# Minibinder design against a Chloroflexota methyltransferase type 11 domain-containing protein

Target sequence: MSNPLPFGVYDVDYYEGRLKSRALKYRLMRRTTEVSKALTKYLNRTPERVLDVGTADALMLGKLNRGWPDTCFIGLEMNRSLLMTTNINDVQKIEGDAMALPIGDETVDAIVATAVIEHLPDPKKFVSECNRVIKRGGIIVITTPDPNLEHLASKIGLLKESGHHHTFTLDMICQLFEQNKLDILESRKFMFSPIGFPAEIFIERLIRYFGLGMVLANQLLVARKA

Starting binder sequence: MSEEKVKALIRALRLPYLEDGKLYSVRVRKPDGSVAEKILTARGVERVLLDLFPPANSVIRVYADPPDLSVIIEQYDVNDRLKAEVYIKKLR

All structures and binding effects here are predictions rather than measurements, and they may be mistaken.

## The binder's first helix and the loop after it

The first mutant combines L9F and K38R. Binder Leu9 rests against target Ile74 and Gln92, while binder Lys38 has no lasting contact. In a word, predicted binding is better, and both changes are carried forward. Phe9 keeps the leucine's partners and reaches target Ile94, which binder Ile60 stops touching. The larger ring may fill this largely hydrophobic patch more fully, though the noncontacting Arg38 could also contribute.

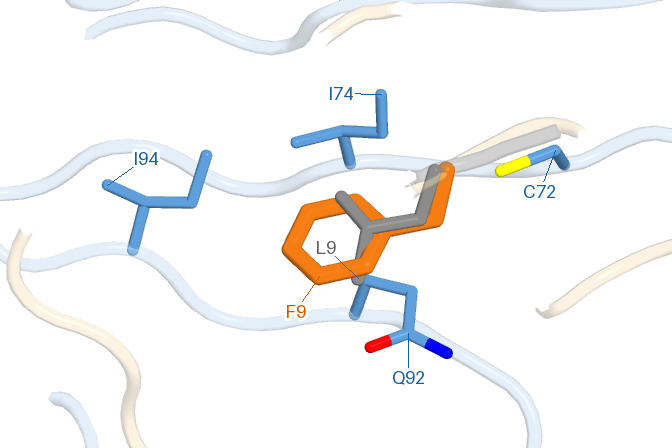
L9F is shown with the old side chain in gray, the new one in orange, and target Cys72, Ile74, Gln92 and Ile94 in blue. The close-ups each come from a single predicted structure, whose polar contacts are dashed; only those that persist from model to model count as bonds in the text.

Next come L13Y and Y76F. Binder Leu13 grazes target Ile94 and Pro102 through Gly104, and binder Tyr76 lies against target Arg80. The computed verdict is inconsequential, so neither change is kept. Tyr13 hydrogen-bonds to target Gln92 and leans on Ile94, while Phe76 still meets target Arg80. The binder's helix gains some contacts and loses others, which may even out.

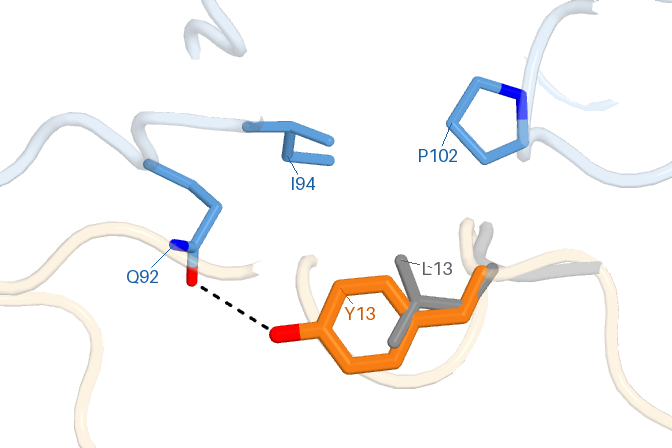
L13Y is shown with target Gln92, Ile94 and Pro102.

## Charged contacts around the interface

R14M, N57V and D80Q alter three binder loops. Arg14 bonds backbone to backbone with target Pro102 and lies along Ile103, Gly104 and Arg132. Binder Asn57 touches target Asn87 and hydrogen-bonds to Lys93, and binder Asp80 forms a salt bridge with target Arg80. The predicted outcome is a large loss of binding. Met14 has no stable contact, Val57 only brushes target Asn89, and Gln80 rests on target Met84. Losing several polar anchors together probably explains the drop.

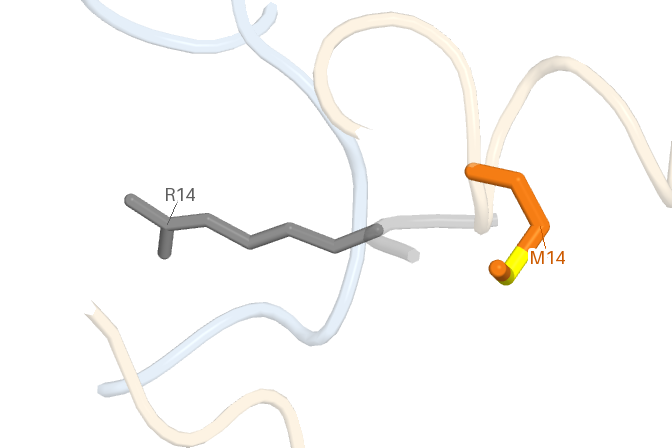
R14M is shown with the old binder laid onto the new pose and no target residue near enough to draw.

Another mutant pairs K5E with R61S. Binder Lys5 hydrogen-bonds to target Asn65 and the backbone of Pro69, Thr71 and Asp90, and touches Asp70. Binder Arg61 lies against target Glu95. This mutant is predicted to fall far short of the best design so far. Glu5 hardly reaches the target, whereas Ser61 adds a hydrogen bond to target Glu95. K5E is the likelier cause, since glutamate cannot donate hydrogen bonds to backbone carbonyls and brings negative charge near two aspartates.

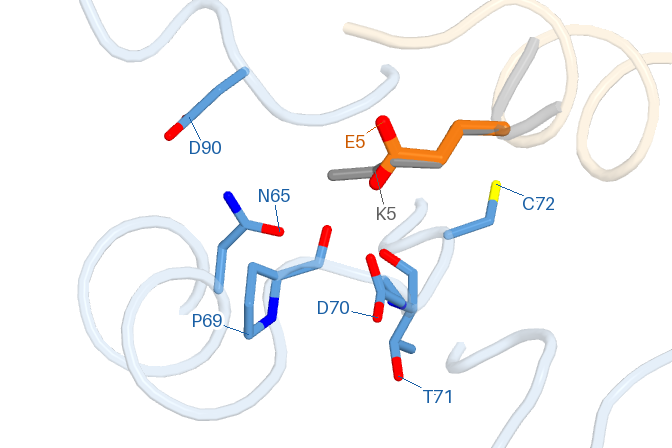
K5E is shown with target Asn65, Pro69, Asp70, Thr71, Cys72 and Asp90.

Consider Y76I with D80V, which replace the ring and the acid that meet target Arg80. Relative to the best design so far, modelled affinity is sharply lowered. Ile76 touches target Met84 instead, Val80 finds no partner, and binder Val59 loses target Arg80, Met84 and Lys93. Binder Glu74 forms a new salt bridge to target Arg80, but apparently cannot make up for the lost contacts.

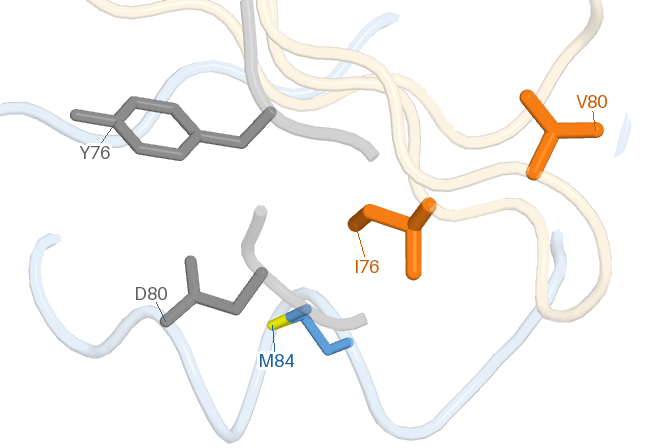
Y76I and D80V are shown with target Met84, the old binder laid onto the new pose.

## The helix end, the loops and the periphery

Here A12L and A56I are examined. Binder Ala12 shares a backbone hydrogen bond with target Gly104, and binder Ala56 touches target Asn89. Predicted binding is greatly diminished. Leu12 keeps the bond and adds target Arg49, Ile74, Ile103 and Val108, while Ile56 loses its contact. The added contacts do not explain a loss. Leucine may crowd a close approach, or the cost may lie at position 56.

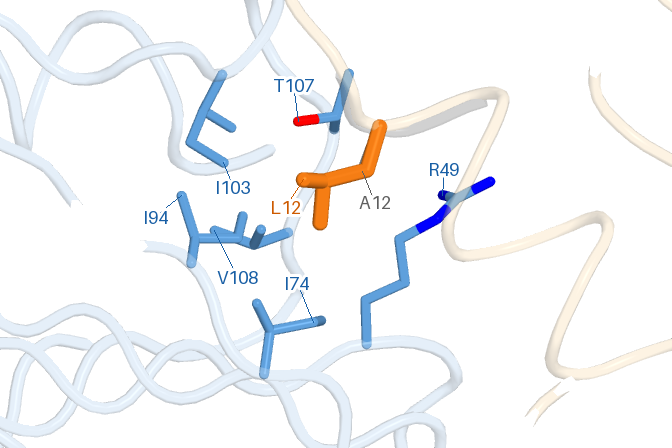
A12L is shown with target Arg49, Ile74, Ile94, Ile103, Thr107 and Val108.

L13Q, R14L and A56L follow. Binder Leu13 and Arg14 lie along target Pro102 through Gly104, the first loosely and the second closely, and binder Ala56 meets target Asn89. In brief, predicted binding is far worse. The mutant cannot be placed reliably on the target, so its contacts are unknown. Both mutants that replace Arg14 fare badly, which suggests that it matters, although neither tests it alone.

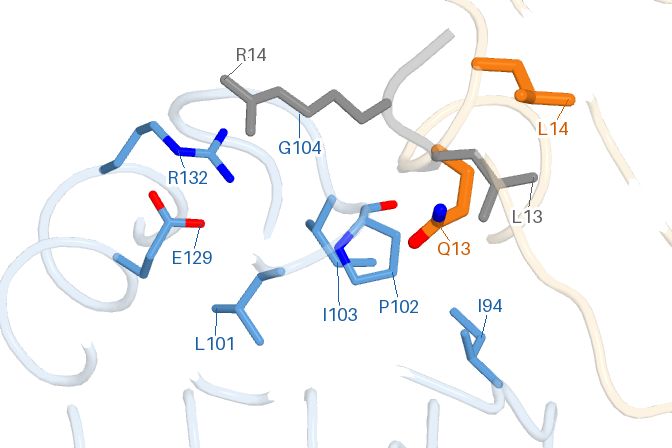
R14L and L13Q are laid onto the earlier design's pose, with target Ile94, Leu101 through Gly104, Glu129 and Arg132.

R38K and A64S change two binder strand residues that have no persistent target contact. The computed verdict is neutral, and the best design so far stands. Neither new residue engages the target. Because restoring Lys38 appears to cost little, Phe9 becomes the more plausible source of the first mutant's gain.

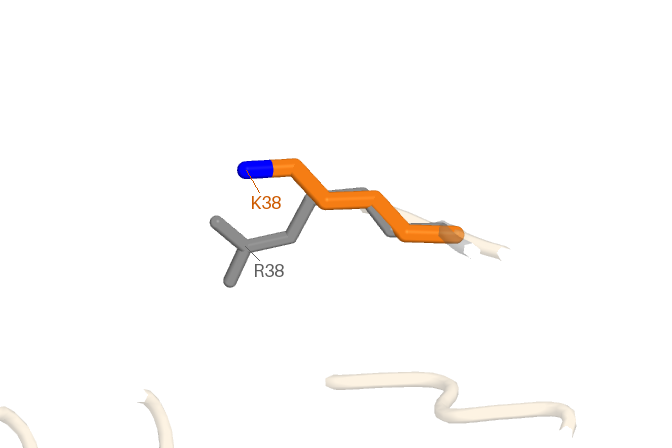
R38K is shown with no target residue near enough to draw.

P55L, S58A and V78E all fall in binder loops. Pro55 has no regular partner, Ser58 skims target Lys93, and Val78 skims target Met84. The modelled outcome for binding is a loss. Contacts are essentially unchanged and do not account for it, though replacing proline might loosen its loop.

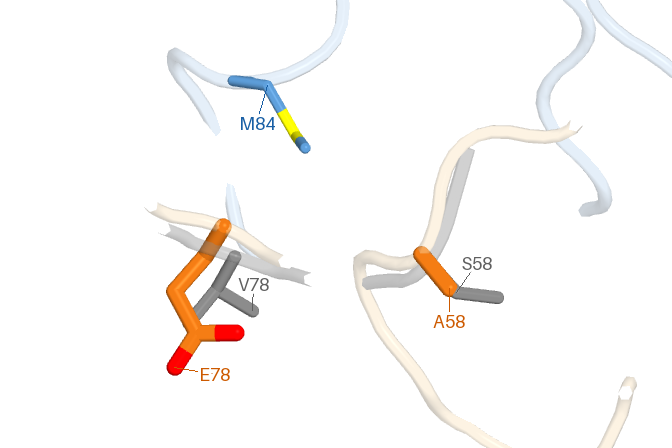
V78E and S58A are shown with target Met84.

A12L returns with D80I, changing the binder residues that bond to the backbone of target Gly104 and pair with target Arg80. This binder is expected to underperform the best design so far by a wide margin. No dependable bound structure emerges. Crowding at position 12 and removal of the salt bridge are both plausible causes.

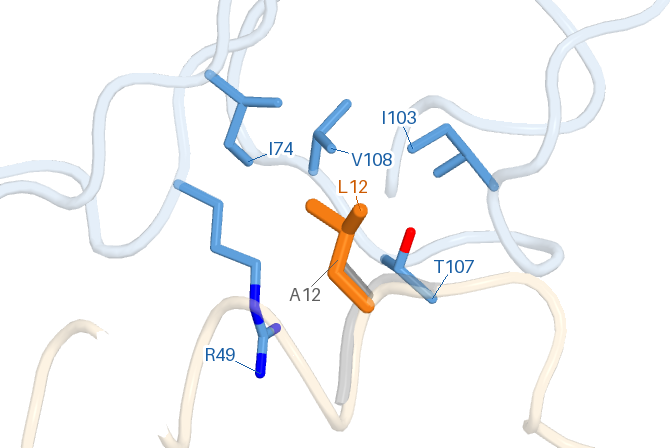
A12L is shown with target Arg49, Ile74, Ile103, Thr107 and Val108.

## The helix face and the pairing strand

Take K5E, A12L and D65N together. Binder Lys5 hydrogen-bonds to target Asn65 and nearby loop backbones, binder Ala12 bonds to target Gly104, and binder Asp65 has no stable contact. Predicted affinity is much lower than for the best design so far. Glu5 disengages, Leu12 presses against target Arg49, Ile74 and Ile103, and binder Ala8 loses its hold on target Arg49. The helix seems to sit less well.

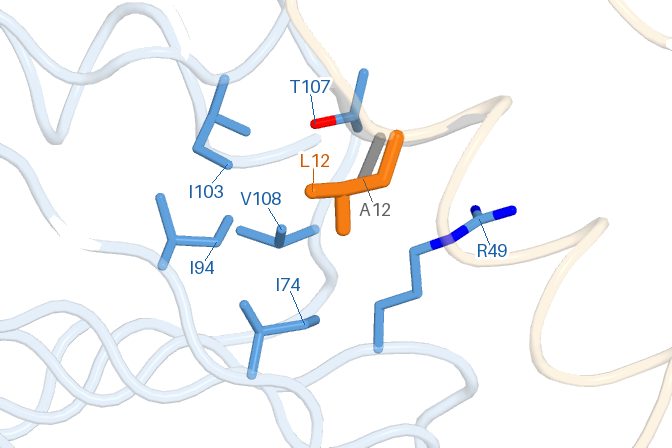
A12L is shown among target Arg49, Ile74, Ile94, Ile103, Thr107 and Val108.

Here the changes are K5W, N57Y and R61H. They replace the binder's hydrogen-bonding Lys5, its Asn57 beside target Asn87 and Lys93, and its Arg61 against target Glu95. Modelled binding is about the same, and none is kept. Trp5 bonds to the backbone of target Thr71 and covers Cys72 and Asp90 through Gln92. Tyr57 hydrogen-bonds to target Arg80 and touches Leu83, Met84 and Lys93. His61 loses contact, but binder Ser58 gains backbone bonds to target Lys93 and Glu95. These new interactions may offset those given up.

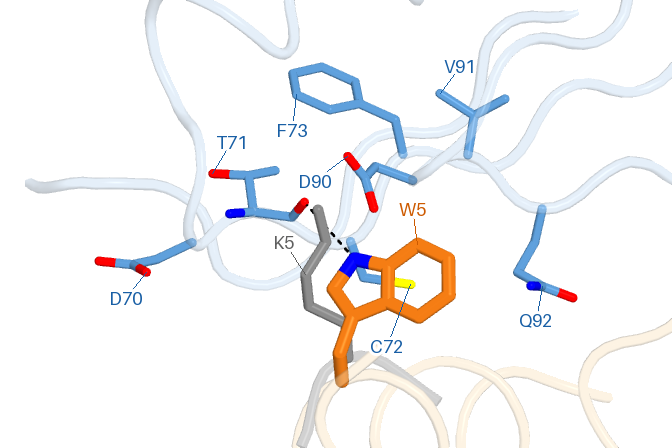
K5W is shown with target Asp70 through Phe73 and Asp90 through Gln92.

F9Y, L13T and I60V come next. Binder Phe9 sits on target Ile74, Gln92 and Ile94, binder Leu13 lightly touches the neighboring surface, and the backbone of binder Ile60 pairs with target Lys93 and Glu95. Put briefly, the prediction is far worse. There is no trustworthy pose from which to read contacts. Two new hydroxyls near a hydrophobic patch may be costly to bury, and the smaller valine may support the strand less well.

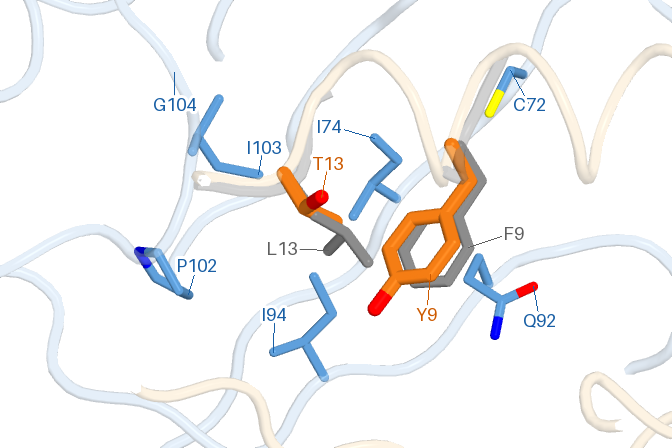
F9Y and L13T are shown with target Cys72, Ile74, Gln92, Ile94 and Pro102 through Gly104.

K5E and A12L now appear as a pair, replacing the binder lysine that bonds to target Asn65 and the alanine that bonds to target Gly104. The computed verdict is strongly detrimental. The binder has no well-defined position on the target. D65N is therefore not needed for such a loss, but the effects of charge and bulk remain unseparated.

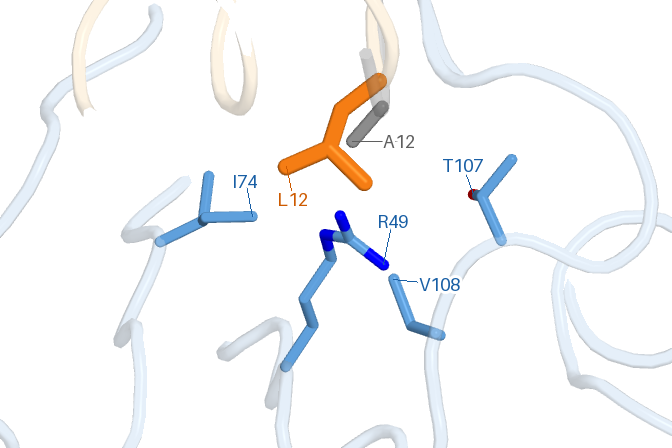
A12L is shown with target Arg49, Ile74, Thr107 and Val108.

R61S, Y63R and K90R lie on binder strands. Arg61 touches target Glu95, while binder Tyr63 and Lys90 make no sustained contact. The predicted outcome is an improvement in binding, and all three changes are carried forward. Ser61 stays against target Glu95 and adds a hydrogen bond, and neither new arginine engages the target. That bond may help, though indirect effects of the arginines cannot be excluded. The result also points to K5E as the liability in its earlier pairing with R61S.

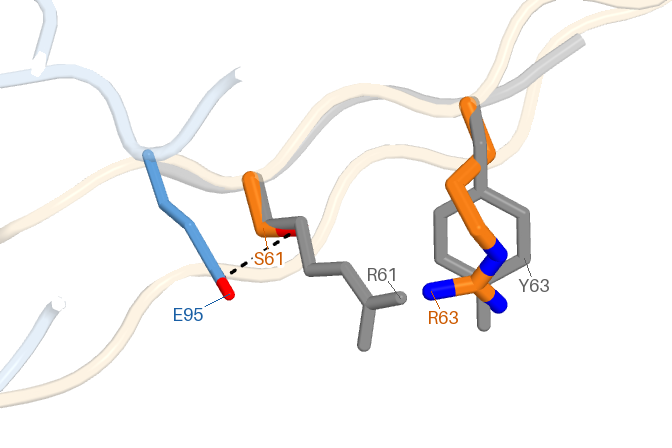
R61S and Y63R are shown with target Glu95.

## The whole interface

The best design overall carries L9F, K38R, R61S, Y63R and K90R. It is predicted to bind better than the starting binder, and its interface is modelled with confidence.

Final binder sequence: MSEEKVKAFIRALRLPYLEDGKLYSVRVRKPDGSVAERILTARGVERVLLDLFPPANSVISVRADPPDLSVIIEQYDVNDRLKAEVYIKRLR

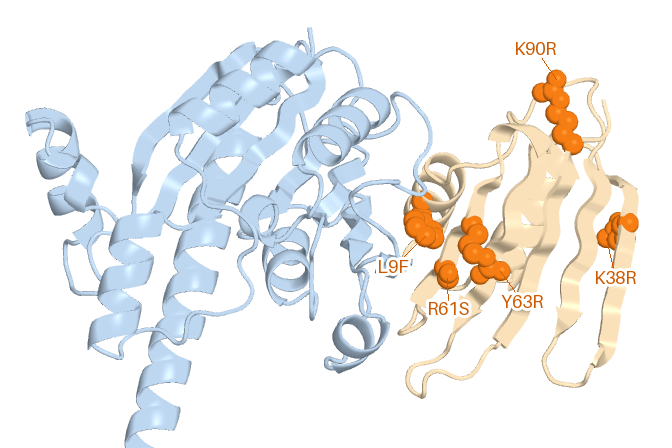
The final complex is shown with the target in pale blue, the binder in pale orange, and side chains that differ from the start as orange spheres.

The predictions favor a binder that pairs a strand with the target and lays a helix alongside. Every mutant carries several changes, so preferences at single positions are inferences. On the binder strand, Ile60 supplies backbone bonds to target Lys93 and Glu95, hydrophobic Val59 and Val62 provide packing, and a small hydrogen-bond donor at 61 suits target Glu95.

On the helix, the predictions favor phenylalanine at 9 against target Ile74 and Gln92, with alanine retained at 8 and 12. Position 5 suits a hydrogen-bond donor: lysine serves, and tryptophan is tolerated alongside other changes. Elsewhere they favor binder Arg14 along target Pro102 through Gly104, a hydrogen-bonding side chain at 57, and an aromatic ring at 76 with an acid at 80 to meet target Arg80.

The predictions argue against glutamate at binder position 5, bulky aliphatic residues at 12 and 56, hydrophobic replacements for Arg14, loss of the acid at 80, and hydroxyls at 9 and 13 combined with a smaller residue at 60.